# Substitutions in a nanobody against a Cyanovirin-N domain-containing protein

The target is a Cyanovirin-N domain-containing protein from Claviceps: MSFSITSQNIHLREAHLLYASCLDSEGNWQDCSFDLNDCLGNDNGSFVWDGDNFMDTAANMELDGSVLTATLLDNDGEPVGPRSIDLNERITNSNGQLMFVYYA

The starting binder is a nanobody, numbered sequentially along its chain: EVQLVESGGGVVQPGGSLRLSCAASGFTYNSNKSYWYRQAAGIERELIAAIFNSGSIQYVDSVKGRFTISRDNSENTMYLQMNSLRAEDTGLYYCARKERIYTPGYSRYGEPSWGQGTLVTVSS

Predicted structure:
Amino acid sequence: MSFSITSQNIHLREAHLLYASCLDSEGNWQDCSFDLNDCLGNDNGSFVWDGDNFMDTAANMELDGSVLTATLLDNDGEPVGPRSIDLNERITNSNGQLMFVYYA
Amino acid sequence: EVQLVESGGGVVQPGGSLRLSCAASGFTYNSNKSYWYRQAAGIERELIAAIFNSGSIQYVDSVKGRFTISRDNSENTMYLQMNSLRAEDTGLYYCARKERIYTPGYSRYGEPSWGQGTLVTVSS
């Protein structure tokens, strides 16, 4: 379910790429990455799932465990923040692979 | 208005292959998230494959290595190649697309557009 419980060395590269070592079903660690721009957007200065390209209006991205923090622009173009989102809400470790969980 | 039409379903033996197509009218797939879902009788519709806006691809474990999603932007068509089919793959297959909703300073997506579905039956 939550990726952070079965993952280690969790970090960002290039401000938007989530990297981790993820435990697979055979007990082996797999190097994994996921581009958060594929699943996160910005809605008037707040993180939103099922969006994209969040970093286009974001700055000061930091990751603490599974919690991503950034300054976001609101609809008036004003920086607001810091804003946070827990990546465990929709990112999972599926057999050593980071995956975005879709709801239909 | 976007319309999606799935085709390519049919009856096939276990171990067989099918190639599904999803034709979209009115827009290209270049900037839209595209999905394949399936629904077996008595079960909720499940996502099986996705192409993200970046071009990255995700499959659920049950189809990984057997199914391949692709798209042809020049034909405004998405495909699902299904190999090594099993009885549990039987179901109604849908393509879906989320359209961007433009707002200042960010990009997000609206509710999905769905096709009617194409039936895949895997039986001996």

Every structure here is predicted, and every change in binding is a computational model's judgment of those structures rather than a measurement.

1. Would S54T make the binder better? Ser54 sits in the binder's CDR2, and its partners are unknown because the starting design has no reliable placement on the target. Probably not; predicted binding looks worse. Threonine keeps the hydroxyl and adds a methyl group, but this variant cannot be placed reliably either, so no contact explains the decline. The starting design remains the running best.

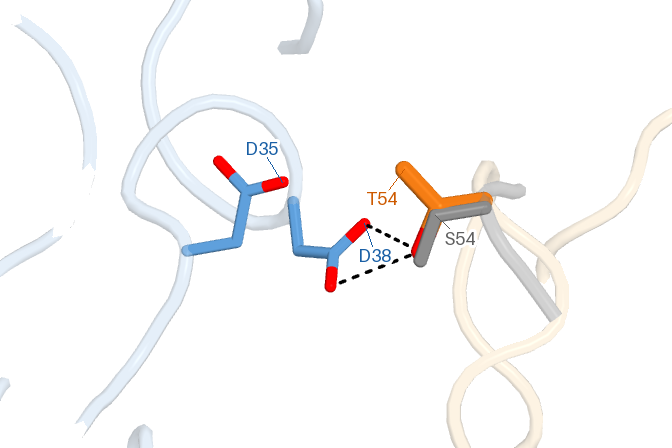
S54T near target Asp35 and Asp38, with the old side chain in gray, the new one in orange and target residues in blue. The close-ups each come from a single predicted structure, whose polar contacts are dashed; the text follows the consensus of the predictions, so the two can differ.

2. Is there any binding benefit from F52L, which replaces a CDR2 phenylalanine whose contacts are likewise uncertain? None; it is a predicted liability. Leucine trades the aromatic ring for a smaller, branched side chain, but the docking remains too doubtful to say why that hurts. The binder keeps Phe52.

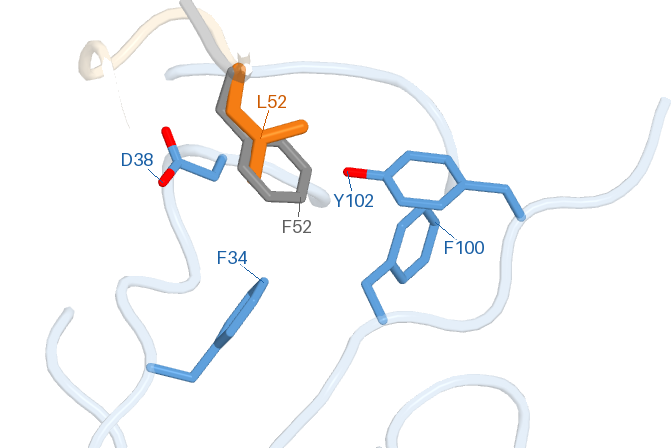
F52L, shown with target Phe34, Asp38, Phe100 and Tyr102.

3. Would swapping the running best for the G105Y variant improve our hit against the target? Gly105, in the binder's CDR3, has no side chain and no contacts that can be trusted. Yes, the model predicts an improvement. The binder now has a credible placement, with its Tyr105 just grazing target Thr57. So light a touch hardly explains the gain, and replacing a flexible glycine may also help define the loop's shape. G105Y is carried forward.

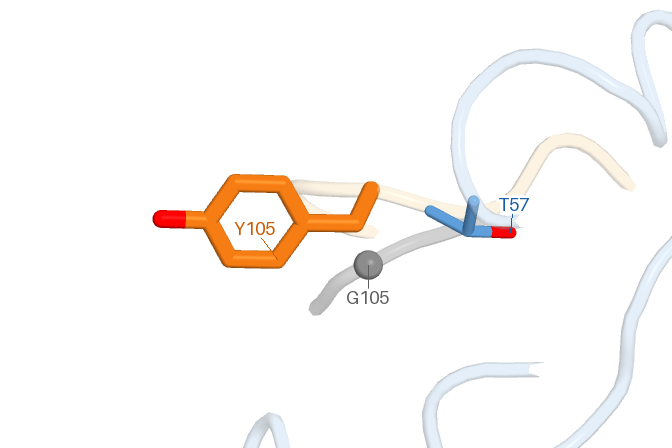
G105Y, shown with target Thr57.

4. What does K98R do to the interaction with the target, given that Lys98 in the binder's CDR3 forms a salt bridge with target Asp50? It is predicted to tighten the interaction. Arg98 rests against the same aspartate, and binder Tyr105 gains contact with target Asp76, while binder Arg108 stops packing against target Asp43. Arginine keeps the positive charge beside an acidic residue, and its broad, flat tip may seat the loop more favorably. K98R joins the running best.

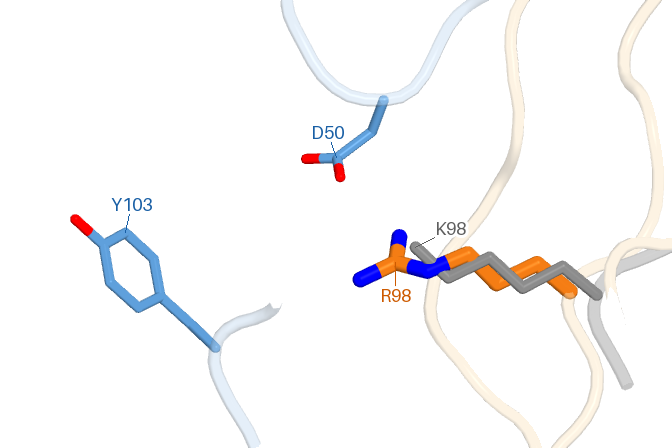
K98R, shown with target Asp50 and Tyr103.

5. For binding to the target, is the N53S variant an upgrade or a downgrade? Asn53 in the binder's CDR2 hydrogen-bonds to target Asp52. The prediction is a downgrade. Ser53 keeps that bond, but binder Asp61 loses its hydrogen bond and packing with target Asn95, and binder Ser107 loses a hydrogen bond to target Asp52. The cost seems to come from a shift elsewhere in the interface. The running best is unchanged.

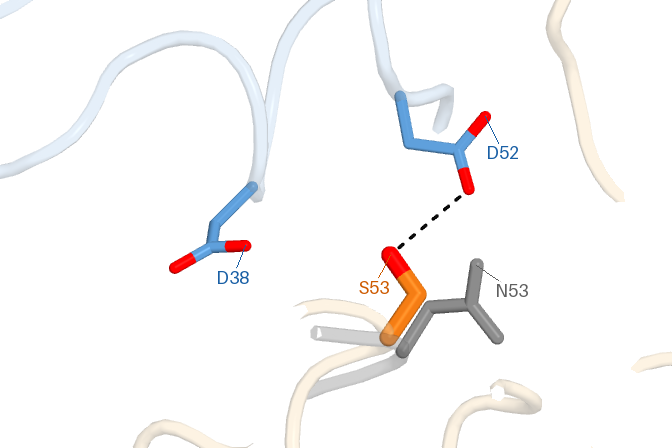
N53S, shown with target Asp38 and Asp52.

6. Would Y35L and Y109R together make the binder better? Its Tyr35, in CDR1, lies against target Tyr102, while its Tyr109, in CDR3, covers target Gly51 and Asp52 and hydrogen-bonds to the latter. Probably not; the modelled binding looks worse. Leu35 still meets target Tyr102, but Arg109 turns to a salt bridge with target Asp50. Binder Arg98 loses its packing on that aspartate, and binder Ala50 loses target Tyr102. Gains elsewhere, including a backbone bond from binder Ser107 to target Asn42, do not compensate. The two arginines may compete for one partner, or either aromatic ring may be missed; this variant cannot separate the causes. Neither substitution is kept.

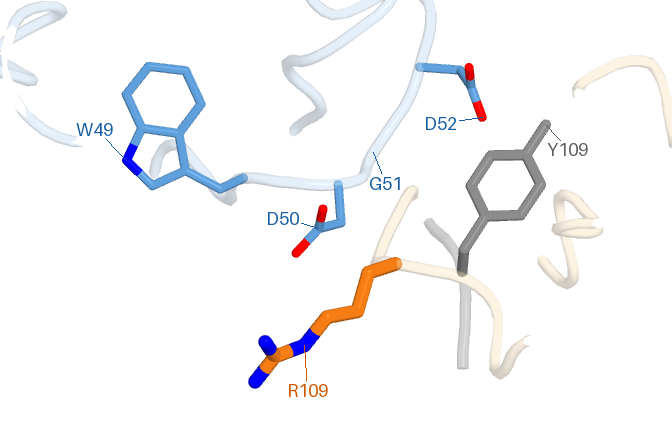
Y109R, shown with target Trp49, Asp50, Gly51 and Asp52.

7. Is there any binding benefit from pairing N53S with Y106G? Binder Asn53 hydrogen-bonds to target Asp52, and binder Tyr106, in CDR3, leans on target Asn42 and Asp43. Yes, there is a predicted benefit. Ser53 both bonds to and presses against target Asp52, while Gly106 only brushes target Asn42. Next door, binder Tyr105 gains backbone hydrogen bonds to target Asn42 and Thr57 and settles against target Leu73. Since N53S alone does worse on this same background, Y106G appears to make the difference, perhaps by removing bulk and letting the loop bend closer. Whether it needs Ser53 is untested. Both substitutions are carried forward.

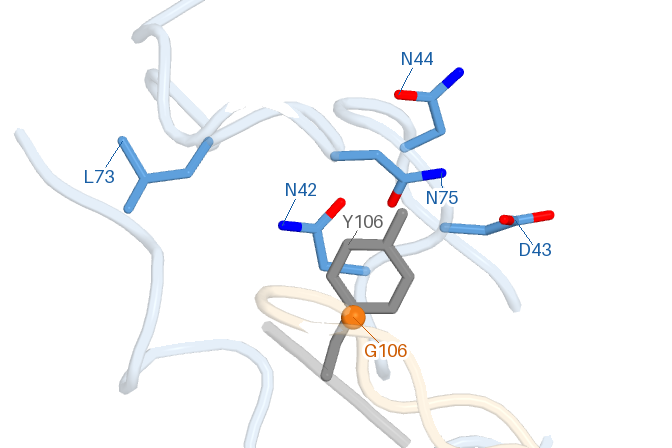
Y106G, shown with target Asn42, Asp43, Asn44, Leu73 and Asn75.

8. Would swapping the running best for the S54P variant improve our hit? Binder Ser54 now has a defined role, hydrogen-bonding to Asp38 in a target helix. No, the model predicts a setback. Pro54 makes no lasting contact with the target. Binder Ser53 and Ser56 pick up bonds to target Asp38, but Ser53 gives up its bond to target Asp52, and binder Arg98 loses a salt bridge with target Asp50. Proline cannot donate a hydrogen bond and restricts the backbone, which probably forces this rearrangement. Ser54 stays.

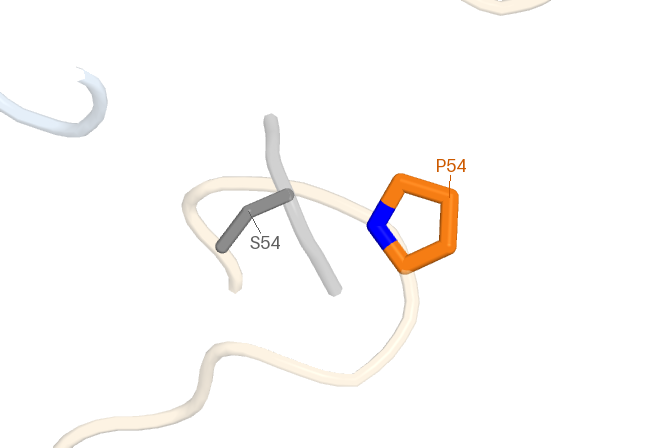
S54P, with the old binder laid onto the new pose and no target residue close enough to be drawn.

9. What do K33I and T103R together do to the interaction? Lys33 in the binder's CDR1 hydrogen-bonds to the backbone of target Asp38 and Gly51 and lies against that glycine, while Thr103 in CDR3 only skims target Asn75. Nothing notable is predicted; the interaction holds. Ile33 makes faint contact with target Asp38 and Tyr102, and Arg103 forms a salt bridge with target Asp43. Binder Ser56 and Tyr109 gain contacts with target Asp38 and Asp50, respectively, while binder Tyr105 loses its backbone bonds to target Asn42 and Thr57. Gains and losses may cancel, or both substitutions may matter little. Neither is adopted.

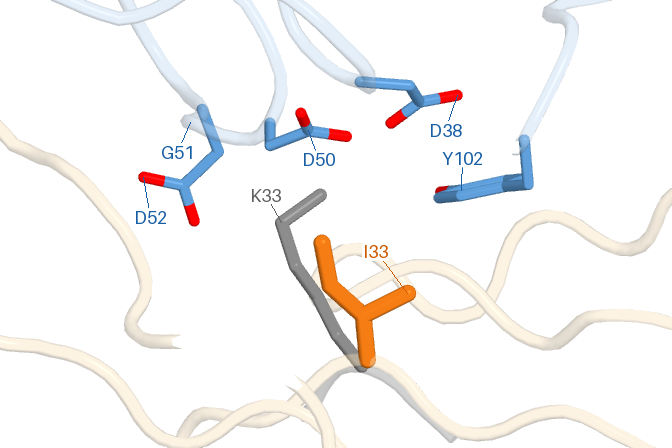
K33I, shown with target Asp38, Asp50, Gly51, Asp52 and Tyr102.

10. Is the R108K variant an upgrade or a downgrade for binding? Arg108 in the binder's CDR3 sits against target Asp43 and forms a salt bridge with it. It is a predicted upgrade. Lys108 preserves both interactions, binder Ser107 gains a backbone-to-backbone hydrogen bond with target Asp52, and binder Tyr105 trades its backbone bond to target Thr57 for packing against it. A salt bridge between binder Arg100 and target Asp52 disappears. Lysine's slimmer tip may supply the same charge while letting the neighboring backbone fit more closely. R108K is carried forward.

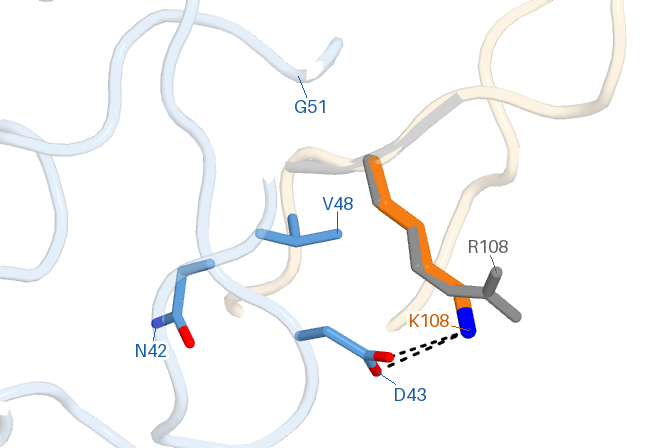
R108K, shown with target Asn42, Asp43, Val48 and Gly51.

11. Would F52V make the binder better? In the running best, binder Phe52 nestles against target Phe34, Asp38, Phe100 and Tyr102. Probably, yes; computed binding improves. Val52 retains only target Asp38, but binder Tyr37, in the framework, now packs against target Tyr103, and binder Ser56 hydrogen-bonds to target Asp38. A short, beta-branched side chain may let the surrounding surface settle closer. Smaller is not automatically better, since leucine does worse here, although that comparison is made in the poorly placed starting design. F52V joins the running best.

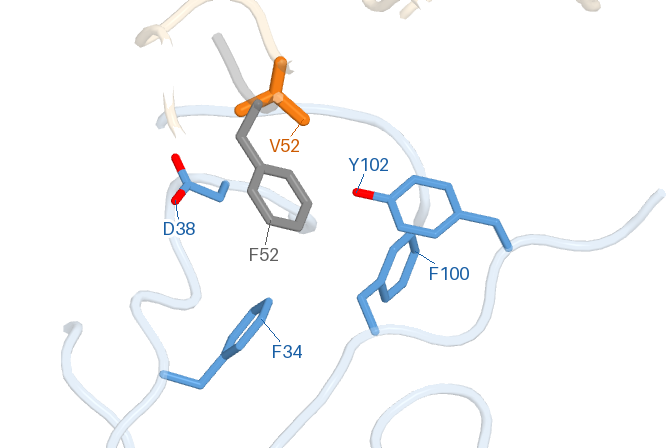
F52V, shown with target Phe34, Asp38, Phe100 and Tyr102.

12. Is there any binding benefit from S107E? Ser107 in the binder's CDR3 hydrogen-bonds to the backbone of target Asn42 and Asp52 through both its own backbone and its hydroxyl. None; the model sees a severe liability. Of those bonds, Glu107 keeps only the backbone pairing with target Asn42, and it pushes against target Asp52 and Asn53. The likely cause is twofold: the hydroxyl donor is gone, and a negative charge now sits beside the target's aspartate. The binder keeps Ser107.

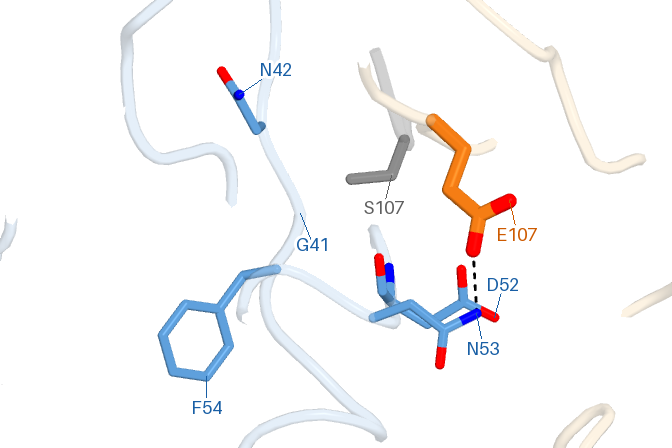
S107E, shown with target Gly41, Asn42, Asp52, Asn53 and Phe54.

13. Would swapping the running best for the S107T variant improve our hit? This replaces the same binder serine, with its bonds to the backbone of target Asn42 and Asp52. No, it is predicted to be a lateral change. Thr107 keeps the side-chain bonds to both residues and the backbone pairing with target Asn42, though not that with Asp52, and binder Tyr105 regains a backbone bond to target Thr57. Set beside the glutamate result, this suggests that the site suits a small, neutral hydroxyl side chain. The running best stays as it is.

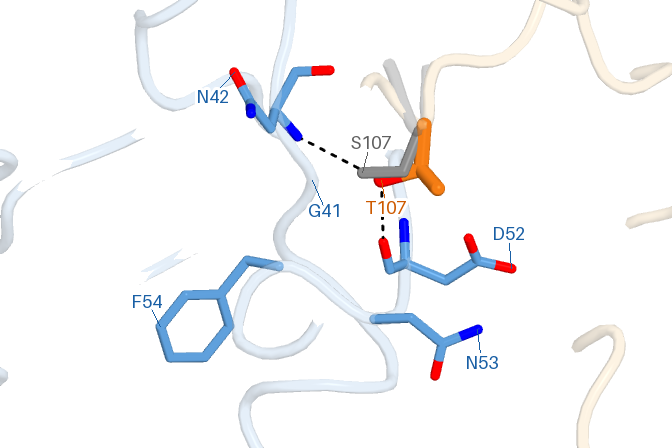
S107T, shown with target Gly41, Asn42, Asp52, Asn53 and Phe54.

14. What does K33G do to the interaction, given that binder Lys33 bonds to the backbone of target Asp38 and Gly51? Nothing notable; predicted binding holds. Gly33 has no persistent target contact. Binder Arg100 regains its salt bridge with target Asp52, and binder Tyr105 its backbone bond to target Thr57, while binder Ser107 exchanges some bonds to the target backbone for one to the side chain of target Asp52. Together with the variant containing K33I, this suggests that the lysine is dispensable, perhaps because CDR3 can adjust. K33G is not adopted.

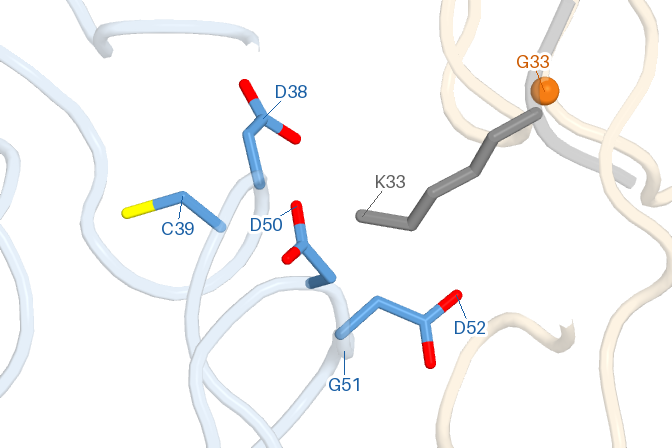
K33G, shown with target Asp38, Cys39, Asp50, Gly51 and Asp52.

15. Is the Y35T variant an upgrade or a downgrade for binding? Binder Tyr35 rests its ring against target Tyr102. The prediction is a large downgrade. Thr35 still touches that tyrosine, but binder Lys33 stops packing against target Gly51, binder Tyr37 stops packing against target Tyr103, and binder Ser56 loses its bond to target Asp38. The large ring probably supports the fit of this whole face. The decline of the variant containing Y35L agrees with that reading, though it carries another substitution too. Tyr35 stays.

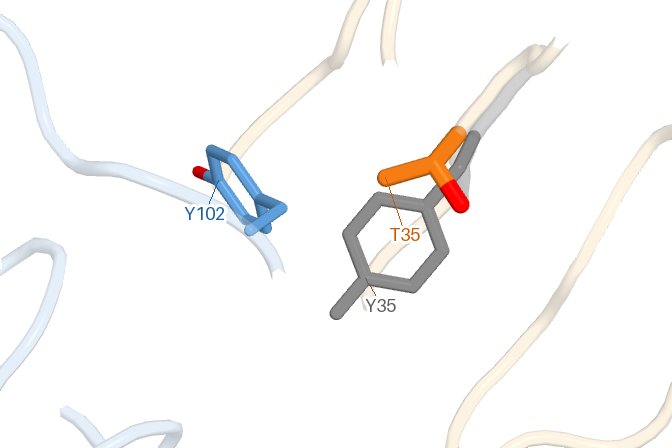
Y35T, shown with target Tyr102.

16. Would S56N make the binder better, given that Ser56 in its CDR2 hydrogen-bonds to target Asp38? Probably not; predicted binding looks unchanged. Asn56 keeps the bond and adds some packing against the same aspartate. Either small polar donor appears to serve, and the extra contact brings no evident benefit. The binder keeps Ser56.

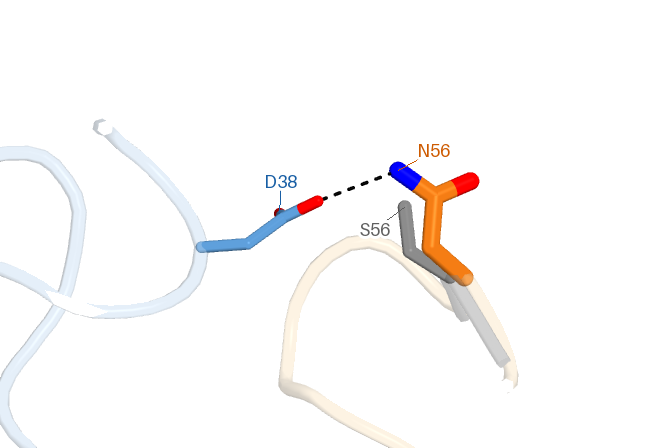
S56N, shown with target Asp38.

The best design overall is variant 11, which carries F52V, N53S, K98R, G105Y, Y106G and R108K. Its interface is modelled with confidence, and it is predicted to bind far better than the starting design.

Its sequence is: EVQLVESGGGVVQPGGSLRLSCAASGFTYNSNKSYWYRQAAGIERELIAAIVSSGSIQYVDSVKGRFTISRDNSENTMYLQMNSLRAEDTGLYYCARRERIYTPYGSKYGEPSWGQGTLVTVSS

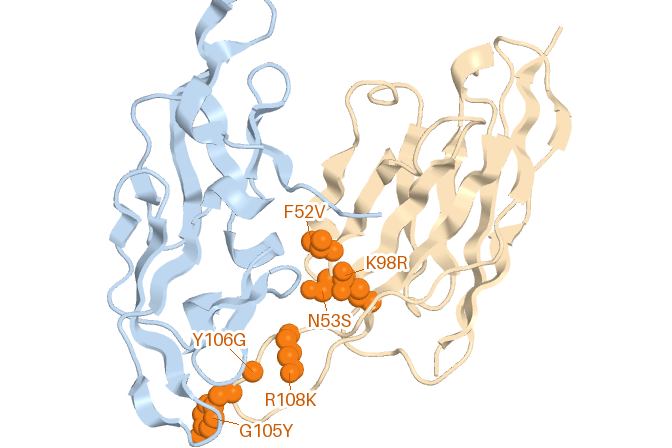
The whole final complex, with the target in pale blue, the binder in pale orange and the side chains that differ from the start as orange spheres.

The predictions favor a binder that meets this target's acidic surface with well-placed positive charges and neutral hydrogen-bond donors. In CDR3, that means Arg98 at target Asp50 and Lys108 at target Asp43, with the choice between arginine and lysine depending on the site. Binder Tyr105 supplies a large ring against target Thr57, Leu73, Asp76 and Gly77, and glycine is favored over tyrosine beside it at 106. Binder position 107 suits serine or threonine, bonded to the backbone of target Asn42 and Asp52. Binder Tyr109 covers target Gly51 and Asp52, though its contribution is never isolated.

Outside CDR3, the predictions favor binder Tyr35 against target Tyr102, and a compact Val52 with small polar donors at 54 and 56 around target Asp38. Binder Tyr37, Arg45, Leu47, Ala50, Gln58 and Trp114 line the target's C-terminal stretch, but no variant tests them. Binder Lys33 appears replaceable despite its contacts. The changes the predictions most disfavor are an acidic side chain at binder position 107 and shrinking Tyr35 to threonine, with proline at 54 a lesser liability.